# Reshaping a nanobody against chymotrypsin inhibitor-2

Chymotrypsin inhibitor-2 is a small serine protease inhibitor from the Pooideae, the grass subfamily that includes barley. Our binder is a nanobody, a single antibody domain, numbered sequentially along its chain.

Target sequence: MSSVKKKPEGGNTDAAHHHSQKTEWPELVGKSVEEARKVILQDKPEARIIVLPLGTIVTMEYRIDRVRLFVDRLNTIAQVPRVG

Starting nanobody: QVQLVESGGGLVQPGGSLRLSCAASGFTFKDSQMNWYRQVPGQGLEWVTSIDEDGIPYYADSVKGRFTVSRDNPKSTVSLQMNSLKPEDTGVYYCMAAVFGDGVTLHWGQGTQVTVSS

Predicted starting complex, target first:
């Protein structure tokens, strides 16, 4: 598991990592769903990943464990994946 | 070859019920995410519900409490029980599978018409 570092430089000497507080993956835009699932599950092992076509109208309901992946016609990530 | 075949649509009065079924073949059903979408006249394609590979359901706010999605992995079937139907539920209902394997592919059925009219 990797974590997104938000702490001040030089203040983190702990080699053990807690579960990531990462809530978005902008680096995954343009990647395959397979690659995105690997990265998301490494960062957030509890994630429930739901794949939807881009343009799907969804609810504003927030779920802390869900990450929706919106894909284009080539089945690549078309929108920044986010927890919710 | 992947096939999704919806059935169970029809004409029903407001307050009535229908049960839609989607029979799947050509892929490992238990590893798929299954979805229902609807095409409402004059509007875009609307997500209705999903059920993931672990059987966890998710619903659009407009149908929560009235619709129940379920899957039967041995029969390769996803079903949608629609209760307390409203005229606003009128549309063509499509089954969609997100199939995981060497990459992800999305597959759509032909659709089944649901008409809610007095």
């Amino acid at each position: 598991m990797s974590s997104v570092k938000k702490k001040p430089e030089g203040g983190n000497t702990d080699a053990a990592h807690h579960h990531s507080q990462k809530t978005e993956w902008p680096e995954l835009v343009g990647k395959s769903v397979e690659e995105a699932r690997k990265v998301i599950l490494q960062d957030k092992p509890e994630a429930r990943i739901i794949v939807l076509p881009l343009g799907t109208i969804v609810t504003m309901e927030y779920r802390i464990d869900r990450v929706r992946l919106f894909v284009d016609r080539l089945n690549t990530i078309a929108q920044v994946p986010r927890v919710g | 070859q992947v096939q999704l075949v919806e059935s169970g649509g029809g004409l029903v009065q407001p307050g009535g019920s229908l049960r839609l079924s989607c029979a799947a073949s050509g892929f490992t059903f238990k590893d798929s995410q299954m979805n229902w979408y609807r095409q409402v006249p004059g509007q875009g394609l609307e997500w209705v519900t999903s059920i993931d590979e672990d059987g966890i359901p998710y619903y659009a706010d407009s149908v929560k409490g009235r619709f129940t999605v379920s899957r039967d992995n041995p029969k390769s079937t996803v079903s949608l029980q629609m209760n307390s139907l409203k005229p606003e539920d009128t549309g063509v209902y499509y089954c969609m599978a997100a199939v995981f394997g060497d990459g992800v592919t999305l597959h759509w059925g032909q659709g089944t018409q649901v008409t809610v009219s007095s």

The site on the target spans a helix bearing Val33, Glu34 and Arg37, a strand from Arg48 to Pro53, and a loop that includes Thr56, Ile57, Thr59, Glu61 and Arg63. The nanobody initially meets Arg48 with its CDR2 loop, the helix with CDR3, and Pro53 and Thr56 with its framework.

Every structure here is a model, and every binding outcome is a prediction drawn from the modelled interface, not a measurement. Each design mutates the template, the best sequence so far, and is compared with it.

## V104L + L106V

Predicted binding is reduced. In the template's CDR3, Val104 rests against the target's Val33 and makes a backbone hydrogen bond to Asn75, while Leu106 covers the target's Pro53. The mutant cannot be placed reliably. Both positions stay hydrophobic, so shape may be the problem, but neither mutation can be singled out.

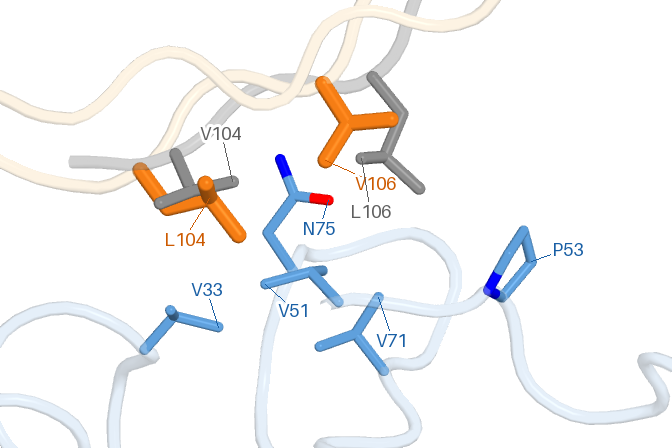
V104L + L106V near the target's Val33, Pro53 and Asn75, with old side chains gray, new ones orange and target residues blue. Here and below, any dashes link polar atoms that lie close in one sampled model; the text goes by what most predictions agree on, which may be fewer bonds.

## P57I

The modelled interaction gets much stronger. Pro57 in CDR2 has no consistent target contact, and isoleucine only grazes the target's Arg63. Nearby, however, the binder's Ser50 now meets the target's Ile50, Tyr58 hydrogen-bonds to Asp65, and Asp61 makes a backbone hydrogen bond to Thr59. Removing proline's backbone constraint may let this stretch settle better. This design becomes the template.

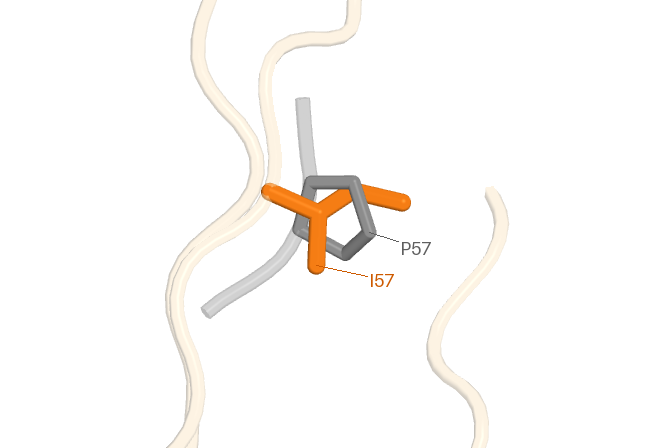
P57I, with no target residue close enough to draw.

## Y58D

This design is a poorer predicted binder. The CDR2 residue Tyr58 lies against the target's Ile50, Arg63 and Arg66 and hydrogen-bonds to Asp65. Aspartate forms salt bridges with the target's Arg48, Arg63 and Arg66, but brings its negative charge near Glu61, and the binder's Ser50 loses touch with Ile50. Charge pairing apparently cannot replace the ring's broad surface, so tyrosine stays.

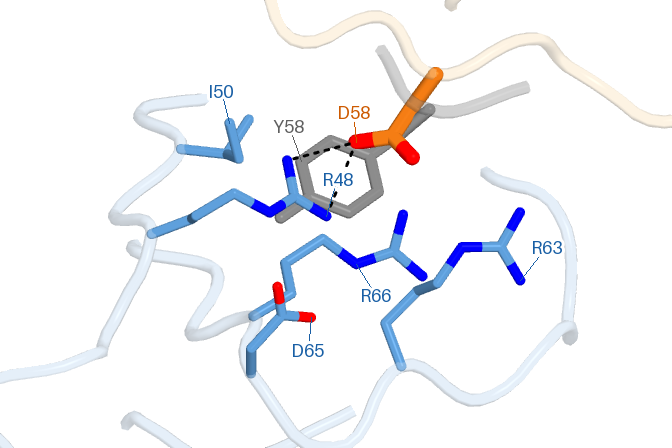
Y58D among the target's Arg48, Ile50, Arg63, Asp65 and Arg66.

## S50M

Predicted affinity is far lower. The binder's small Ser50, in CDR2, sits against the target's Ile50. Methionine might seem a natural partner for that hydrophobic side chain, yet the model finds no dependable arrangement for the complex, leaving no new contacts to explain the loss.

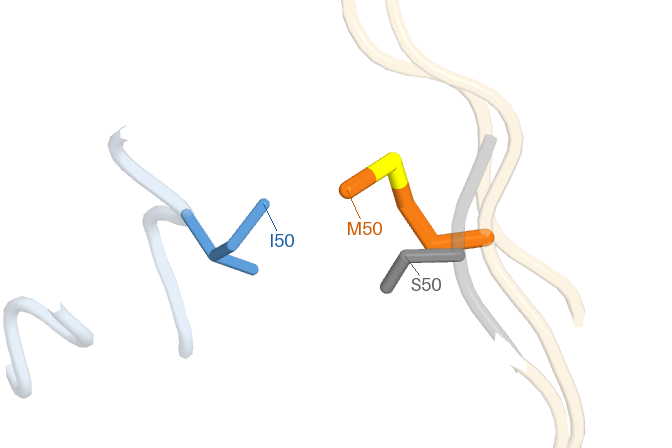
S50M beside the target's Ile50.

## D52N + E53Y

The modelled interaction gets much weaker. In this template, CDR2's Asp52 and Glu53 only brush the target's Arg48 and Arg37, respectively. The mutations remove negative charge near those arginines and add a bulky ring, and the binding pose becomes uncertain. Either change could be responsible.

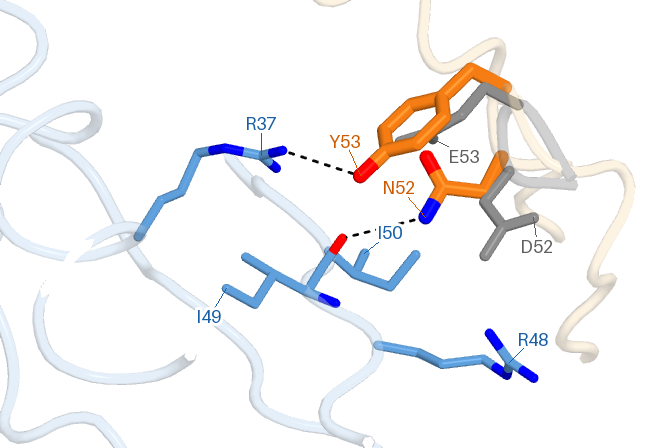
D52N + E53Y with the target's Arg37, Arg48, Ile49 and Ile50.

## M96R

Predicted binding is essentially unchanged. Met96, at the base of CDR3, makes marginal contact with the target's Val51 and Pro53. Arginine hydrogen-bonds to the Val51 backbone and lies against Pro53, while the binder's Val104 reaches Glu34 and its Lys64 approaches the like-charged Arg63. The cost of confining a charge at the interface may cancel the gains. The template keeps methionine.

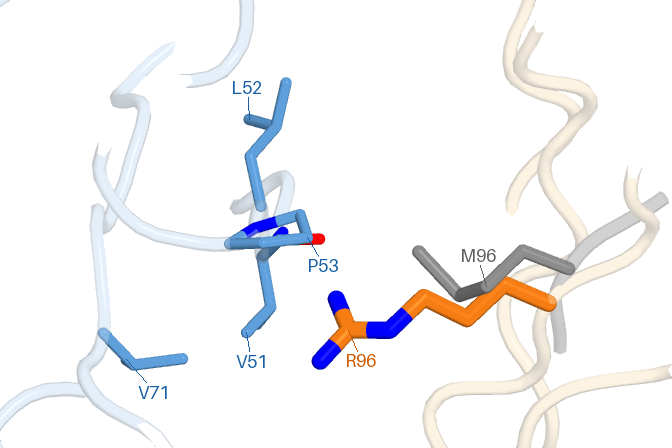
M96R near the target's Val51, Leu52, Pro53 and Val71.

## D54G

Predicted affinity falls sharply. Asp54 in CDR2 presses against the target's Arg48 and forms a salt bridge with it. Glycine has no side chain to do either job and makes the backbone more flexible. The mutant has no trustworthy pose, which suggests that this aspartate helps anchor the loop.

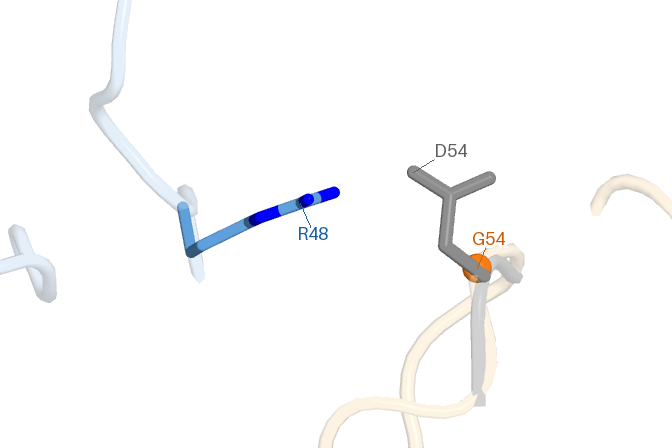
D54G near the target's Arg48, with the variant laid onto the earlier design's pose.

## V104A

The result is a poorer predicted binder. Like valine, alanine at this CDR3 position contacts the target's Val33 and keeps the backbone hydrogen bond to Asn75. The changes lie elsewhere: the binder's Phe100 and Leu106 pick up Val33 and Val71, but its Glu46, Ser50 and Tyr58 lose their links to the target's Ile57, Ile50 and Asp65. Valine's size may help seat the whole nanobody.

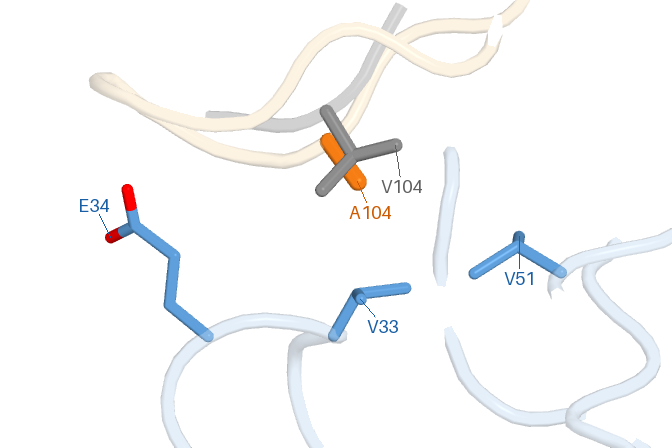
V104A next to the target's Val33, Glu34 and Val51.

## I56D + F100W

Predicted binding is greatly reduced. Ile56 in CDR2 leans on the target's Arg48, and Phe100 in CDR3 fits against its Arg37 and Val51. Aspartate could in principle pair with arginine, and tryptophan offers a larger ring, but together they yield no reliable complex. Their separate effects are unknown.

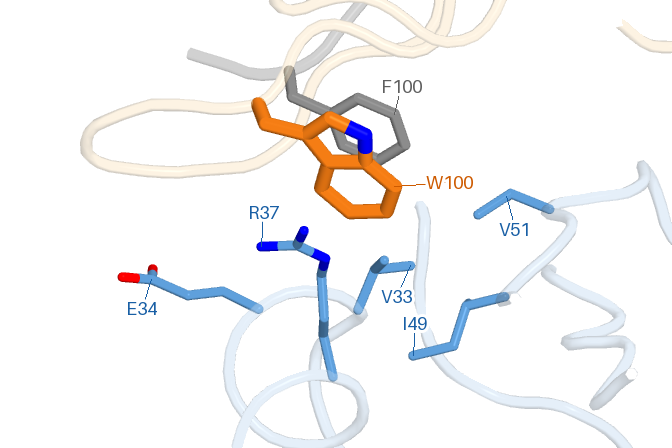
F100W among the target's Val33, Glu34, Arg37, Ile49 and Val51.

## S50W

Predicted affinity is higher. Where the binder's serine touches only the target's Ile50, tryptophan spans both Ile50 and Arg48. The framework's Tyr37 also gains contact with Leu52, although the binder's Gln33 leaves Ile50 and Tyr58 loses its hydrogen bond to Asp65. Given methionine's result, a flat, rigid ring probably matters more than bulk alone. Trp50 joins Ile57 in the template.

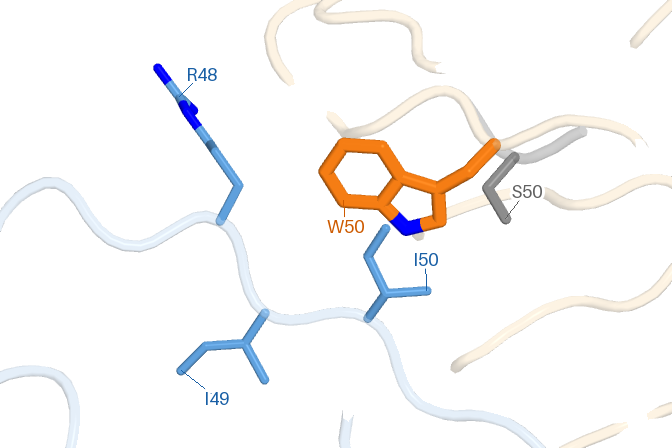
S50W against the target's Arg48, Ile49 and Ile50.

## I56P

This is a much poorer predicted binder. The binder's Ile56 now only skims the target's Arg48, and proline makes fuller contact. The binder's Tyr58 regains its hydrogen bond to Asp65 and Lys64 pairs with Glu61, while Ala60 loses Thr59. These contacts do not account for so large a drop, though proline may strain the CDR2 backbone.

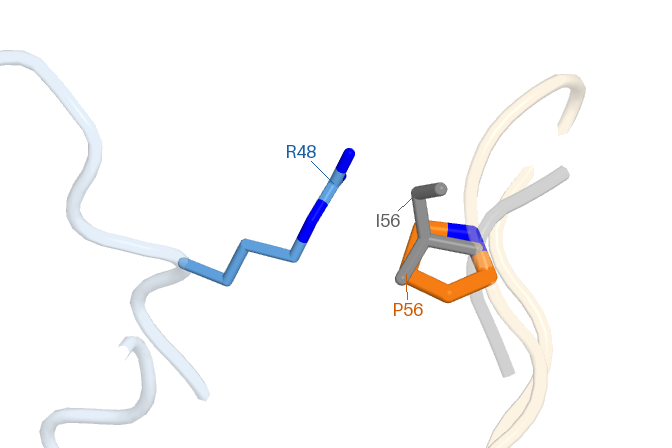
I56P beside the target's Arg48.

## Y58D on the Trp50 template

The modelled interaction gets far weaker. The binder's Tyr58 here touches the target's Arg48 as well as Ile50, Arg63 and Arg66. With aspartate, the model can no longer settle on a pose. Seeing a loss in both backgrounds strengthens the inference that this patch favors a broad ring over a short acid.

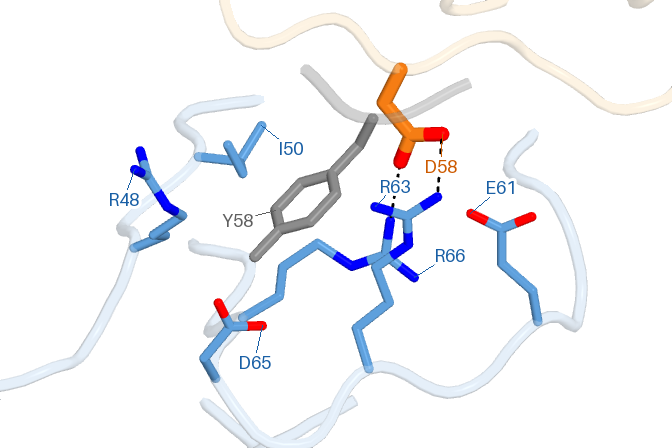
Y58D with the target's Arg48, Ile50, Glu61, Arg63, Asp65 and Arg66.

## I56E

Predicted binding is sharply reduced. Glutamate turns the binder's glancing contact with the target's Arg48 into close packing and a salt bridge. However, the binder's Trp50 loses Arg48, and Phe100 replaces Leu106 against the target's Val51. Even with Tyr58 bonding to Asp65 again, the exchange is unfavorable, perhaps because glutamate draws the arginine away from the tryptophan ring.

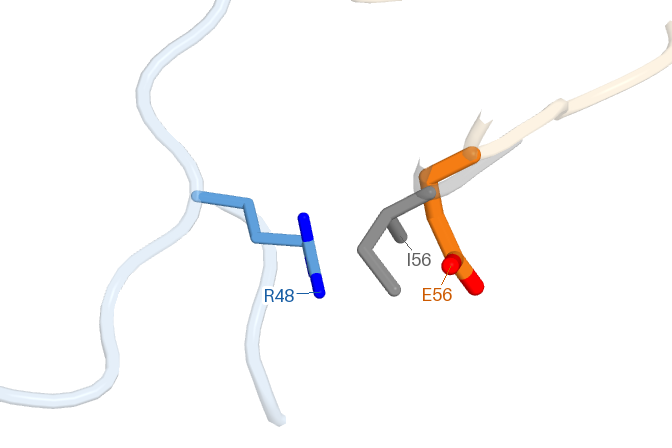
I56E beside the target's Arg48.

## E53D

The modelled interaction gets stronger. This CDR2 mutation keeps the negative charge and shortens the side chain by one carbon. Neither residue holds a lasting contact with the target, so the contacts offer no explanation; an effect on loop shape is possible. Asp53 is carried into the template.

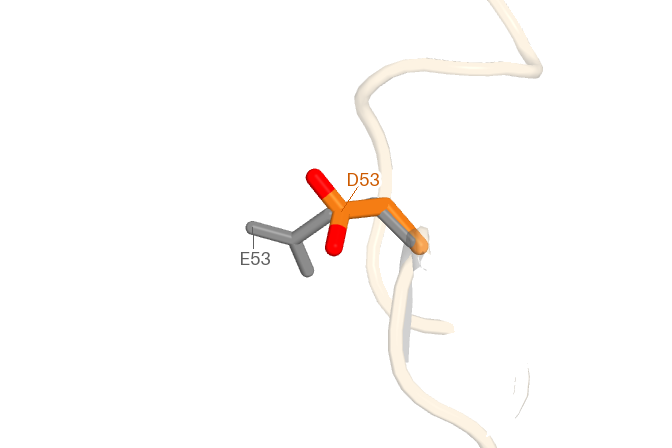
E53D, with no target residue near enough to show.

## Y59L + T105I

Predicted affinity is much lower. Position 59 in CDR2 makes only slight contact with the target's Glu61, before and after, as does position 105 in CDR3 with Asn75. The binder's Val104 loses a backbone hydrogen bond to the target's Glu34, while Tyr58 gains a hydrogen bond to Asp65. The original residues may support the loops, but the cause is unresolved.

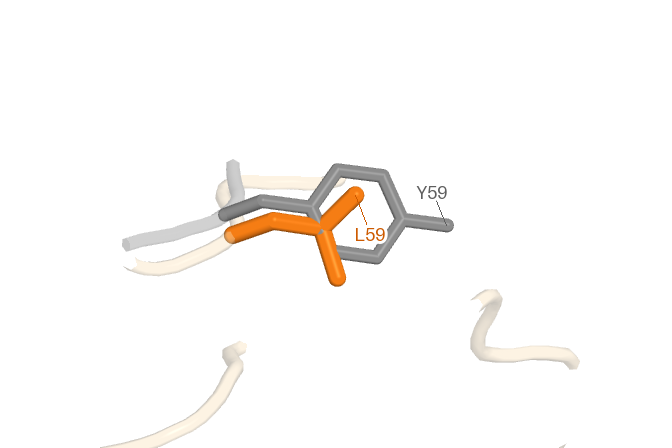
Y59L, with no target residue close enough to appear.

## W50I

The design is a far poorer predicted binder. The template's Trp50 covers the target's Arg48 and Ile50, and with isoleucine in its place no convincing pose emerges. A branched side chain lacks the flat face that can lie along an arginine. As with methionine, being hydrophobic seems insufficient.

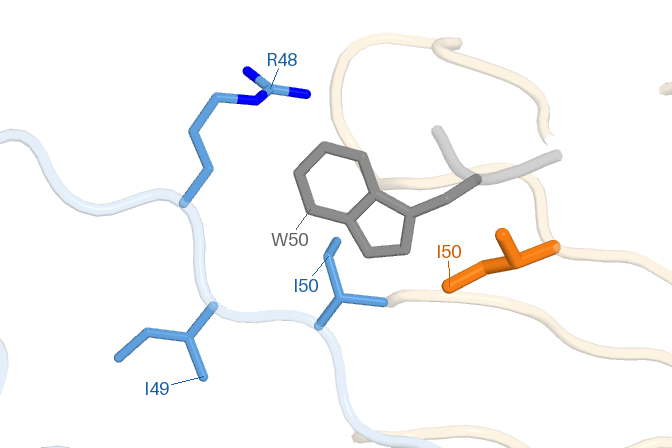
W50I near the target's Arg48, Ile49 and Ile50.

## W50S + D102G

Predicted binding is heavily reduced, and the complex cannot be modelled with confidence. Returning to serine removes the binder's ring from the target's Arg48 and Ile50, while glycine replaces a CDR3 aspartate on the fringe of the target's Glu34. The earlier benefit of tryptophan makes its removal a likely contributor, but added CDR3 flexibility could also matter.

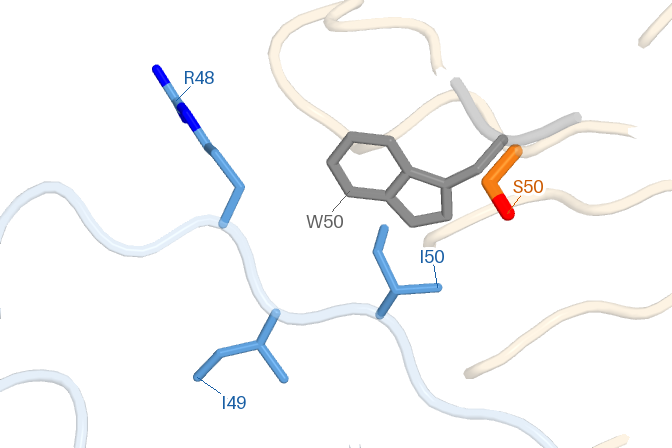
W50S near the target's Arg48, Ile49 and Ile50.

## I56K + G103T

Predicted affinity is higher. The binder's Lys56 lies along the target's Arg48, as isoleucine does in this template, presumably using its hydrocarbon stem despite the shared positive charge. In CDR3, threonine sits firmly against the target's Glu34, which glycine hardly reaches. The binder's Tyr59 also gains a backbone hydrogen bond to Arg63. Neither mutation can take the credit alone, and both are kept.

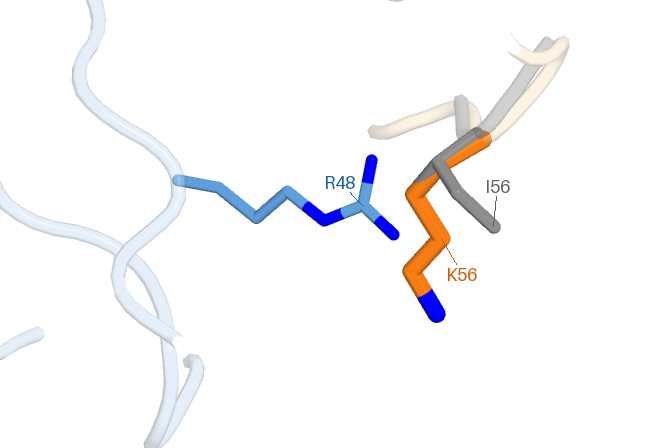
I56K alongside the target's Arg48.

## S50W + E53D + I56K + P57I + G103T

The best design overall carries these mutations. It is a far better predicted binder than the starting nanobody, and its interface is modelled with confidence.

Final nanobody: QVQLVESGGGLVQPGGSLRLSCAASGFTFKDSQMNWYRQVPGQGLEWVTWIDDDGKIYYADSVKGRFTVSRDNPKSTVSLQMNSLKPEDTGVYYCMAAVFGDTVTLHWGQGTQVTVSS

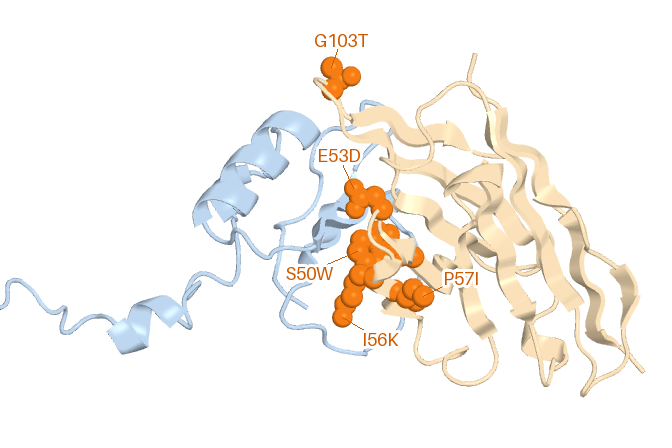
The final complex, with the target pale blue, the binder pale orange and side chains that differ from the start as orange spheres.

## What this target wants from a binder

The predictions favor aromatic rings and well-placed acids around the target's Arg48 and Ile50. The binder's Trp50 and Tyr58 cover both residues, with Tyr58 extending to Arg63 and Arg66, while Asp52 and Asp54 form salt bridges to Arg48. Within CDR2, the models also prefer isoleucine to proline at 57 and aspartate to glutamate at 53, probably for indirect reasons.

At the target's helix, the favored CDR3 places Phe100 against Arg37 and a medium-sized Val104 against Val33 and Glu34. Thr103 adds contact with Glu34, though its benefit is seen only together with Lys56. The framework completes the modelled interface, with Tyr37 and Trp108 on the target's Pro53, and Leu45 and Trp47 making backbone hydrogen bonds to the target's Ile57.

In the binder, the predictions argue against methionine or isoleucine at 50, glycine at 54, proline or glutamate at 56, aspartate at 58 and alanine at 104. Above all, they discourage adding an acid simply because an arginine is nearby: the new salt bridges at 56 and 58 come with lost packing and lower predicted affinity.